Student: The target is an ABM domain-containing protein from Gammaproteobacteria: MGKITLSGFIDVPEHELNQVKKALVTHIELTQREVGCLVFEVTQCNTRPTRFDVYEEFVDKAAFEAHQQRVKVSDWGRVTVNVKRSYQIVEKV

The starting nanobody, numbered sequentially, is: QLQLVESGGGLVQAGGSMRLSCAASRNFGFEYMGWHRQAPGKQRELVAKILLGSIDYADSVKGRFTISRDNTKNTVYLQMNSLKVEDTAVYYCAAMPYGEFRFYWGQGTQVTVSS

The predicted pose of the binder on its target:
């Protein structure tokens, strides 16, 4: 089972920016505790404050899918319902 | 790269006070500055944080601990009063520079509260 990488960005509605930023801190803390999370990095774009660049690595597909299931039912999932995601997911074999 | 250096730990009697300091290597704006602690055999837990201007405390330290920052010195403090033996732990400073959403951690400083 190969390593999973996710890269891309999210676009946050301007009026939701502060609440998304607050939820993001907890989301990062919880993600970094997950078994199989190798990298979890989020960077706010300097010139477009509503855009955040995302880079993630998980040890295998099972770890990545477990992460996605936790996110689906999490406070992060609820707070980010209006966030637009643009990701590329690659499995390294 | 951001470096965080804690200081001020040591041995103190129960009921006493201690002030921890965390100096950041650069004068960033910060999304997050906070203190976490890890007691022997336990997971690291939040103690106090400043996040987007809001201050929050763990229930176990409310009313006894105060987090503050000195923006001119890139330093965050934890004032610990009415210390209890159960506050014994390694205390870690954590920060997220403005625009960067990953935790940077200090090396930790030991706080030991004796009865």
């Amino acid at each position: 089972m190969g390593k999973i990488t996710l890269s891309g960005f999210i676009d946050v509605p301007e009026h939701e920016l502060n609440q998304v930023k607050k939820a993001l801190v907890t989301h990062i803390e919880l993600t970094q505790r997950e078994v199989g999370c190798l990298v979890f990095e989020v960077t706010q774009c300097n010139t477009r404050p509503t855009r955040f660049d995302v880079y993630e690595e998980f040890v295998d597909k099972a770890a990545f899918e477990a992460h996605q299931q936790r996110v689906k039912v999490s406070d992060w999932g609820r707070v980010t319902v209006n966030v637009k995601r643009s990701y590329q997911i690659v499995e390294k074999v | 790269q951001l470096q965080l250096v804690e200081s001020g730990g040591g041995l103190v009697q129960a009921g006493g006070s201690m002030r921890l300091s965390c100096a950041a290597s650069r004068n960033f704006g910060f999304e997050y500055m906070g203190w976490h602690r890890q007691a022997p055999g336990k997971q690291r837990e939040l103690v106090a944080k400043i996040l987007l201007g809001s201050i929050d405390y763990a229930d176990s330290v409310k009313g006894r601990f105060t987090i503050s920052r000195d923006n001119t010195k890139n330093t965050v403090y934890l004032q610990m009063n009415s210390l209890k033996v159960e506050d014994t732990a390694v205390y870690y400073c954590a920060a997220m520079p403005y625009g960067e959403f990953r935790f940077y951690w200090g090396q930790g400083t030991q706080v030991t509260v004796s009865s």

Tutor: All structures and changes in binding described here are predictions, not measurements.

Student: What comes of phenylalanine in place of the nanobody's Tyr32 and leucine in place of Phe103? Both originals contact target Val25, and Phe103 also meets Ile28 and Glu29.

Tutor: Predicted affinity decreases sharply, and no reliable complex emerges. Leucine may cover that helix less well, but neither mutation is isolated here.

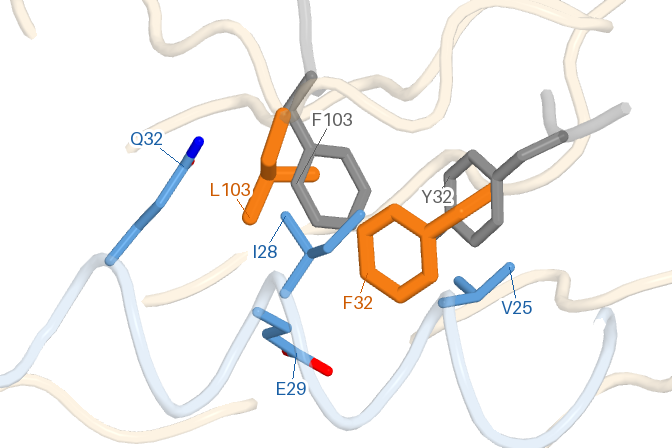
Phe32 and Leu103 near target Val25, Ile28 and Glu29, with old side chains gray, new ones orange and target residues blue. Here and below, any dashes link polar atoms that lie close in one sampled model; the text follows the consensus of the predictions, so the two can differ.

Student: And lysine in place of Tyr32, tryptophan in place of Tyr98 and arginine in place of Phe103? Tyr98 grazes target Lys21, while the others cover Val25.

Tutor: The calculation strongly disfavors this mutant and cannot place it confidently. Charged side chains probably suit that nonpolar patch poorly.

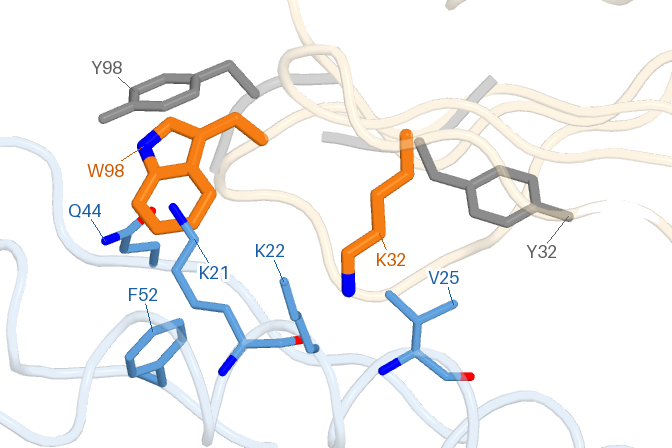
Trp98 and Lys32, overlaid on the parent's pose, near target Lys21, Lys22 and Val25.

Student: What about proline in place of Glu31, which forms a salt bridge with target Lys21?

Tutor: It is far inferior by the score, with no dependable pose. Besides removing the charge, proline may distort CDR1 here.

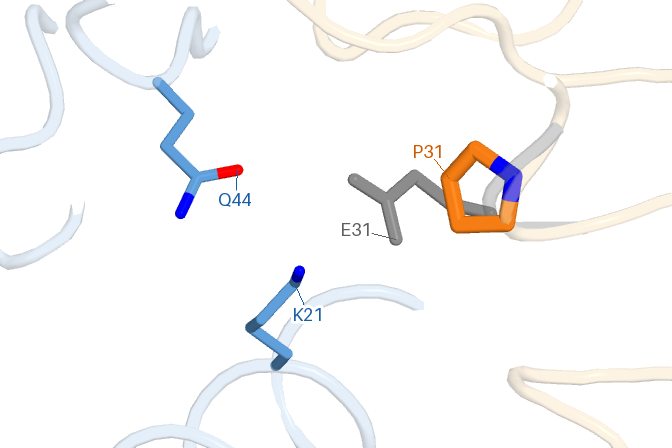
Pro31, overlaid on the parent's pose, near target Lys21 and Gln44.

Student: Alanine in place of Glu31, methionine in place of Leu51 and threonine in place of Tyr98? Leu51 rests against target Lys22 and Val25; the others meet Lys21.

Tutor: Predicted affinity decreases. The nanobody shifts, bringing Ala31 onto target Val25 and Met51 onto Glu29, while Thr98 makes no lasting contact. Its Tyr32 leaves Val25, which may contribute.

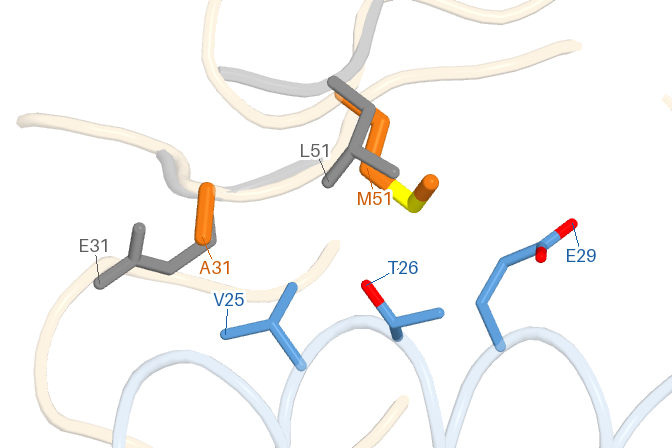
Met51 and Ala31 near target Val25 and Glu29, with the parent overlaid on the new pose.

Student: Leucine in place of Tyr32, the CDR1 ring on target Val25?

Tutor: That is strongly disfavored, leaving no convincing complex. A branched side chain probably cannot reproduce the ring's flat packing.

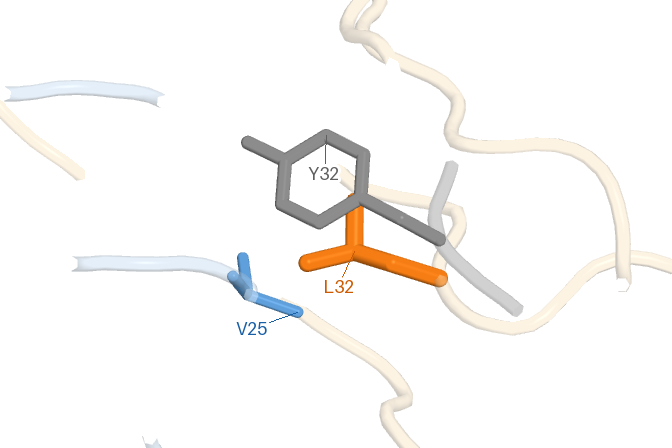
Leucine in place of Tyr32, beside target Val25.

Student: And phenylalanine in place of Tyr32 alone, at that same contact?

Tutor: The score is essentially level, so the parent stays. Phe32 still covers Val25, and nanobody Arg102 gains a salt bridge with target Glu41. The hydroxyl seems dispensable, implicating Leu103 in the first mutant.

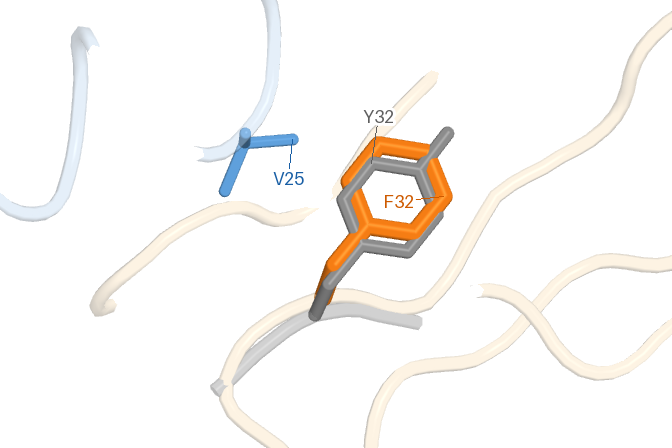
Phenylalanine in place of Tyr32, beside target Val25.

Student: Asparagine in place of Glu31, glutamine in place of Ser54 and lysine in place of Phe103? Ser54 brushes target Lys22; the others hold Lys21 and the Val25 patch.

Tutor: This mutant is inferior by the score. It docks differently, with Asn31 hydrogen-bonding to target Thr43 and the Gln44 backbone, and Gln54 against Lys22 and Val25. Lys103 has no stable partner, so lost aromatic packing may be responsible.

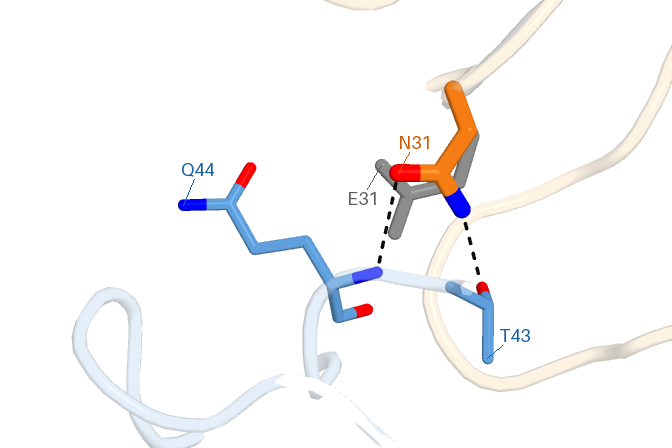
Asn31 near target Thr43 and Gln44, with the parent overlaid on the new pose.

Student: Aspartate in place of Ser54, arginine in place of Tyr98 and glutamate in place of Arg102? The originals skim target Lys22, Lys21 and Ile28, respectively.

Tutor: The calculation disfavors it. Asp54 forms a salt bridge with Lys22, while Arg98 and Glu102 make no lasting contact. Those CDR3 mutations may outweigh the bridge.

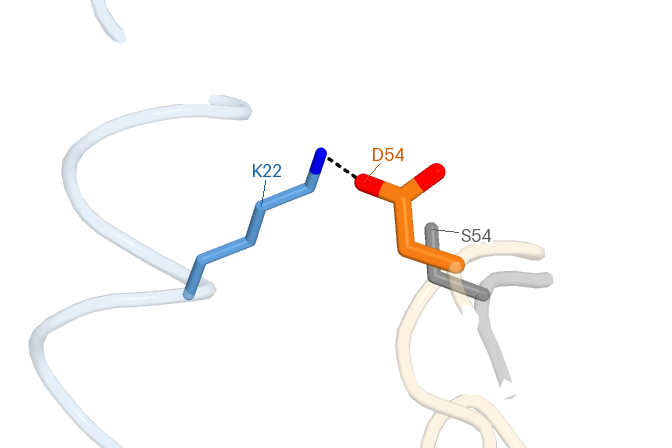
Aspartate in place of Ser54, beside target Lys22.

Student: Tyrosine in place of Leu52, leucine in place of Phe101 and glycine in place of Arg102? Leu52 contacts target Lys21 and Lys22, and Arg102 grazes Ile28. Phe101 nestles among target Lys21, Leu24, Val25, Ile28, Val42 and Phe52.

Tutor: Predicted affinity decreases greatly, with no trustworthy pose. Shrinking Phe101 is a plausible cause, though three things change together.

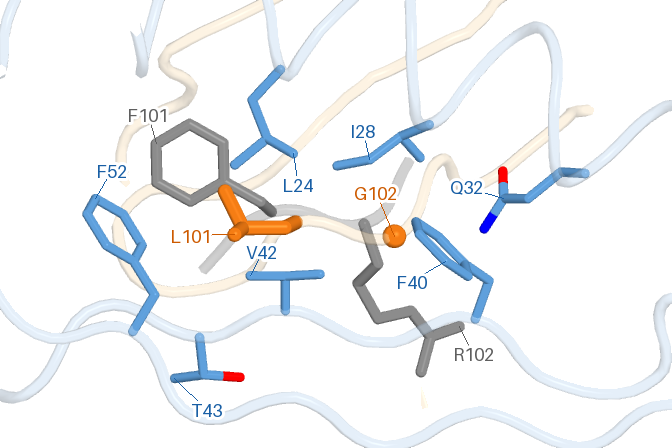
Leu101 and Gly102 near target Leu24, Ile28, Val42 and Phe52.

Student: Glutamate in place of Ser54 and asparagine in place of Glu100? These lightly touch target Lys22 and Val42, respectively.

Tutor: The calculation favors this mutant, which becomes the parent. Glu54 in CDR2 forms a salt bridge with Lys22, while Asn100 still only grazes Val42. The charge pair probably helps, but either mutation could contribute.

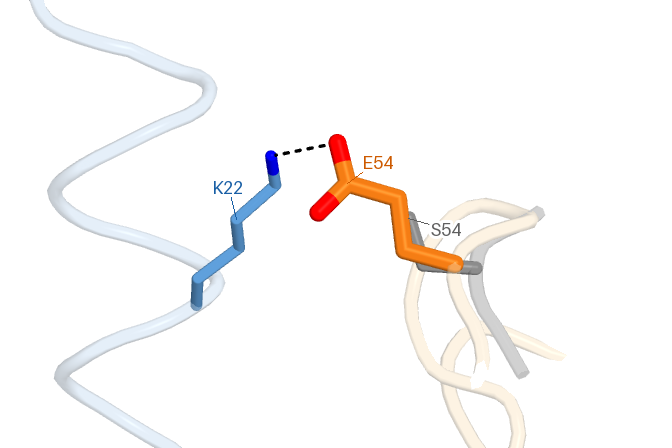
Glutamate in place of Ser54, beside target Lys22.

Student: Threonine in place of Met96 and aspartate in place of Tyr98? Met96 lies against target Val25 and Ile28; Tyr98 now lacks a steady contact.

Tutor: Predicted affinity decreases. Neither new residue engages the target, suggesting that methionine's long nonpolar reach is missed.

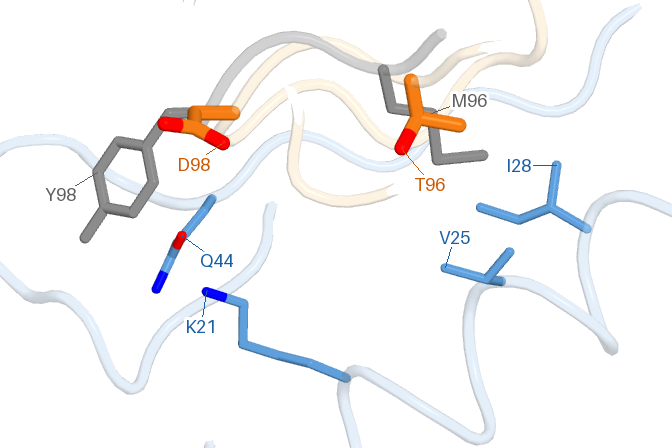
Thr96 and Asp98 near target Lys21, Val25 and Ile28.

Student: Serine in place of Asn100, which skims target Val42?

Tutor: By the score, it is inferior. Ser100 brushes target Val42 and Thr43, and such faint contacts do not explain the loss.

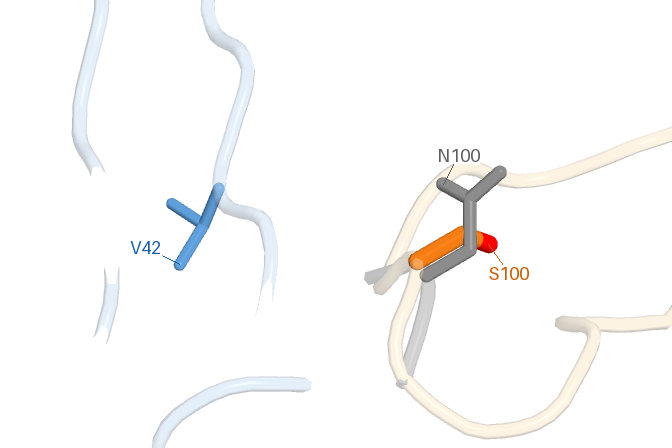
Serine in place of Asn100, beside target Val42.

Student: Lysine in place of Arg102, which has no stable target contact in this parent?

Tutor: Predicted affinity is about unchanged, and the parent stays. Lysine keeps the charge and likewise finds no partner.

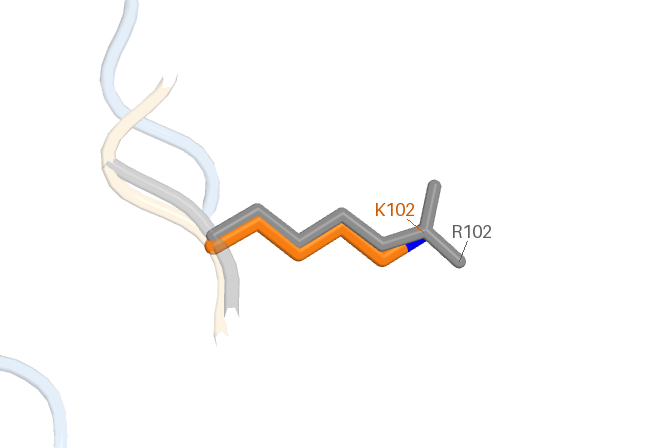
Lysine in place of Arg102, with no target residue nearby.

Student: Glycine in place of Pro97, phenylalanine in place of Tyr98 and lysine in place of Arg102? None of these CDR3 residues steadily touches the target.

Tutor: This mutant is superior by the score and becomes the parent. Of the three, only Phe98 engages, against target Lys21 and Val25, while framework His36 gains contact with target Glu29. The nanobody loses Glu31's salt bridge, Gly99's backbone hydrogen bond to target Gln44 and Phe101's contact with Val25. Glycine may let the loop seat the more hydrophobic ring, but their effects are not separated.

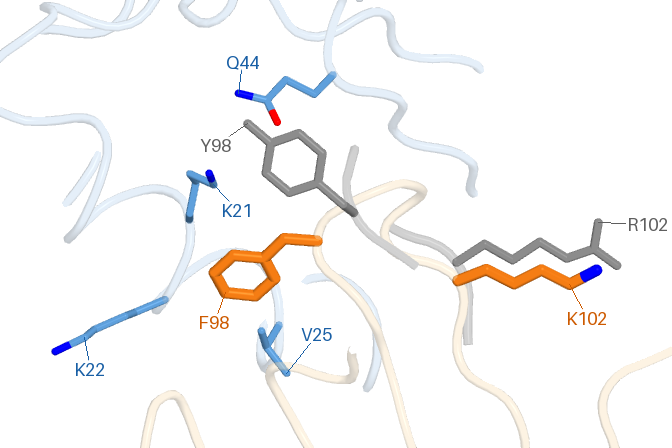
Phe98 and Lys102, shown with target Lys21, Lys22 and Val25.

Student: Proline in place of Gly29, a CDR1 residue with no lasting target contact?

Tutor: Predicted affinity increases, making this the parent. Pro29 has no steady contact either, so contacts offer no explanation; it may stiffen the loop in a useful shape.

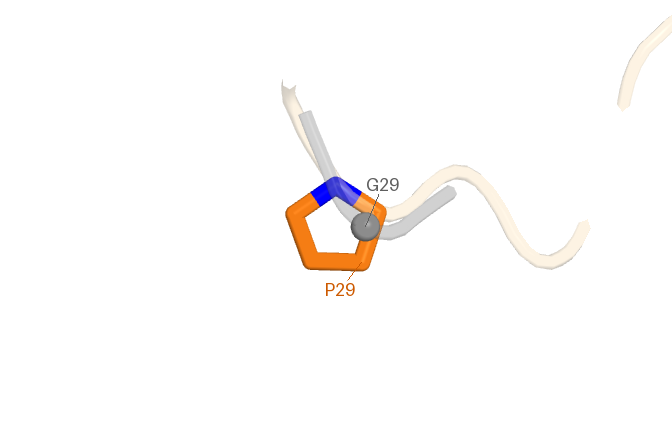
Proline in place of Gly29, with no target residue nearby.

Student: Leucine in place of Phe101 alone? That ring now sits among target Lys21, Leu24, Ile28 and Phe52.

Tutor: The calculation strongly disfavors it and finds no reliable pose. Leucine is probably too small to fill that hollow between helix and sheet.

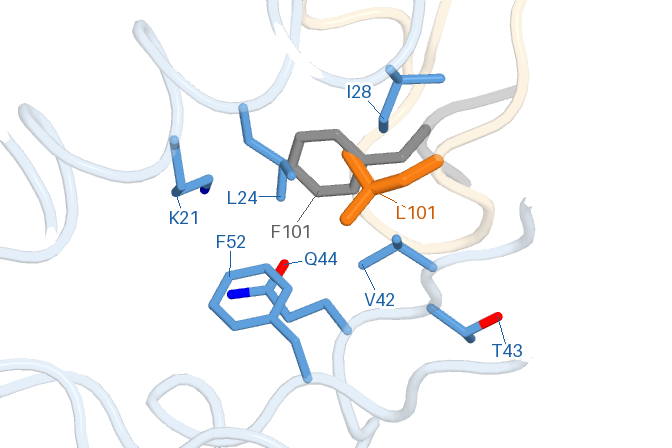
Leu101 near target Lys21, Leu24, Ile28 and Phe52.

Student: Glutamine in place of Phe98 and leucine in place of Asn100? Phe98 covers target Lys21 and Val25, and Asn100 grazes Val42.

Tutor: It is far inferior by the score. Gln98 disengages, and Leu100 only brushes target Val42 and Thr43. The nanobody's Glu31 salt bridge and Gly99 hydrogen bond return, and His36 hydrogen-bonds to target Glu29. These apparently cannot replace the ring's packing, though Leu100 may also hurt.

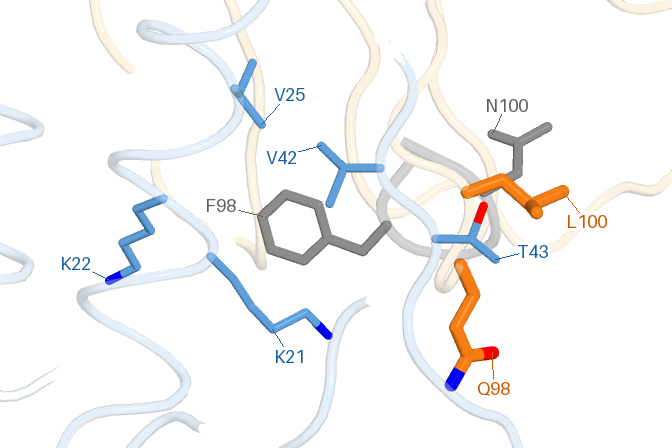
Gln98 and Leu100 near target Lys21, Val25, Val42 and Thr43.

Student: Which design is best overall?

Tutor: The one carrying Pro29, Glu54, Gly97, Phe98, Asn100 and Lys102, which has a confidently modelled interface and is far superior to the start by the score: QLQLVESGGGLVQAGGSMRLSCAASRNFPFEYMGWHRQAPGKQRELVAKILLGEIDYADSVKGRFTISRDNTKNTVYLQMNSLKVEDTAVYYCAAMGFGNFKFYWGQGTQVTVSS

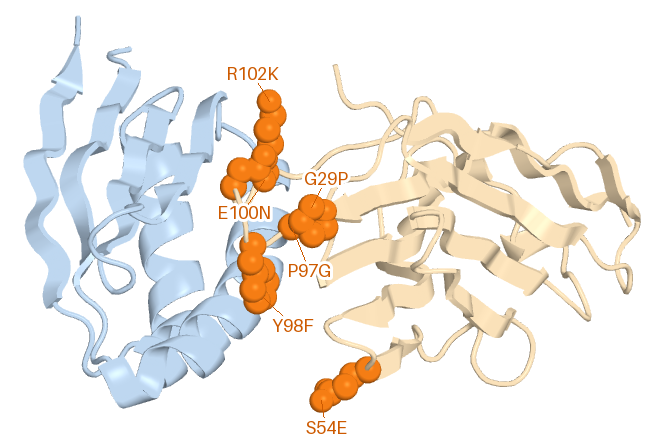
The final complex, with the target pale blue, the nanobody pale orange and mutated side chains as orange spheres.

Student: What does this target want from a binder?

Tutor: The predictions favor broad nonpolar coverage of the target helix around Val25 and Ile28. On the nanobody, that means phenylalanine at 101, aromatic rings at 32 and 103, Phe98 alongside Gly97, and the long Met96, with Leu51 and Leu52 nearby. At the edge, they favor Glu54 facing target Lys22, together with Asn100, and away from the contacts, proline at 29.

They disfavor leucine at 32 or 101, proline at 31, serine at 100, and combinations that put polar or charged side chains at the packing positions. Extra salt bridges do not appear to compensate for lost aromatic packing.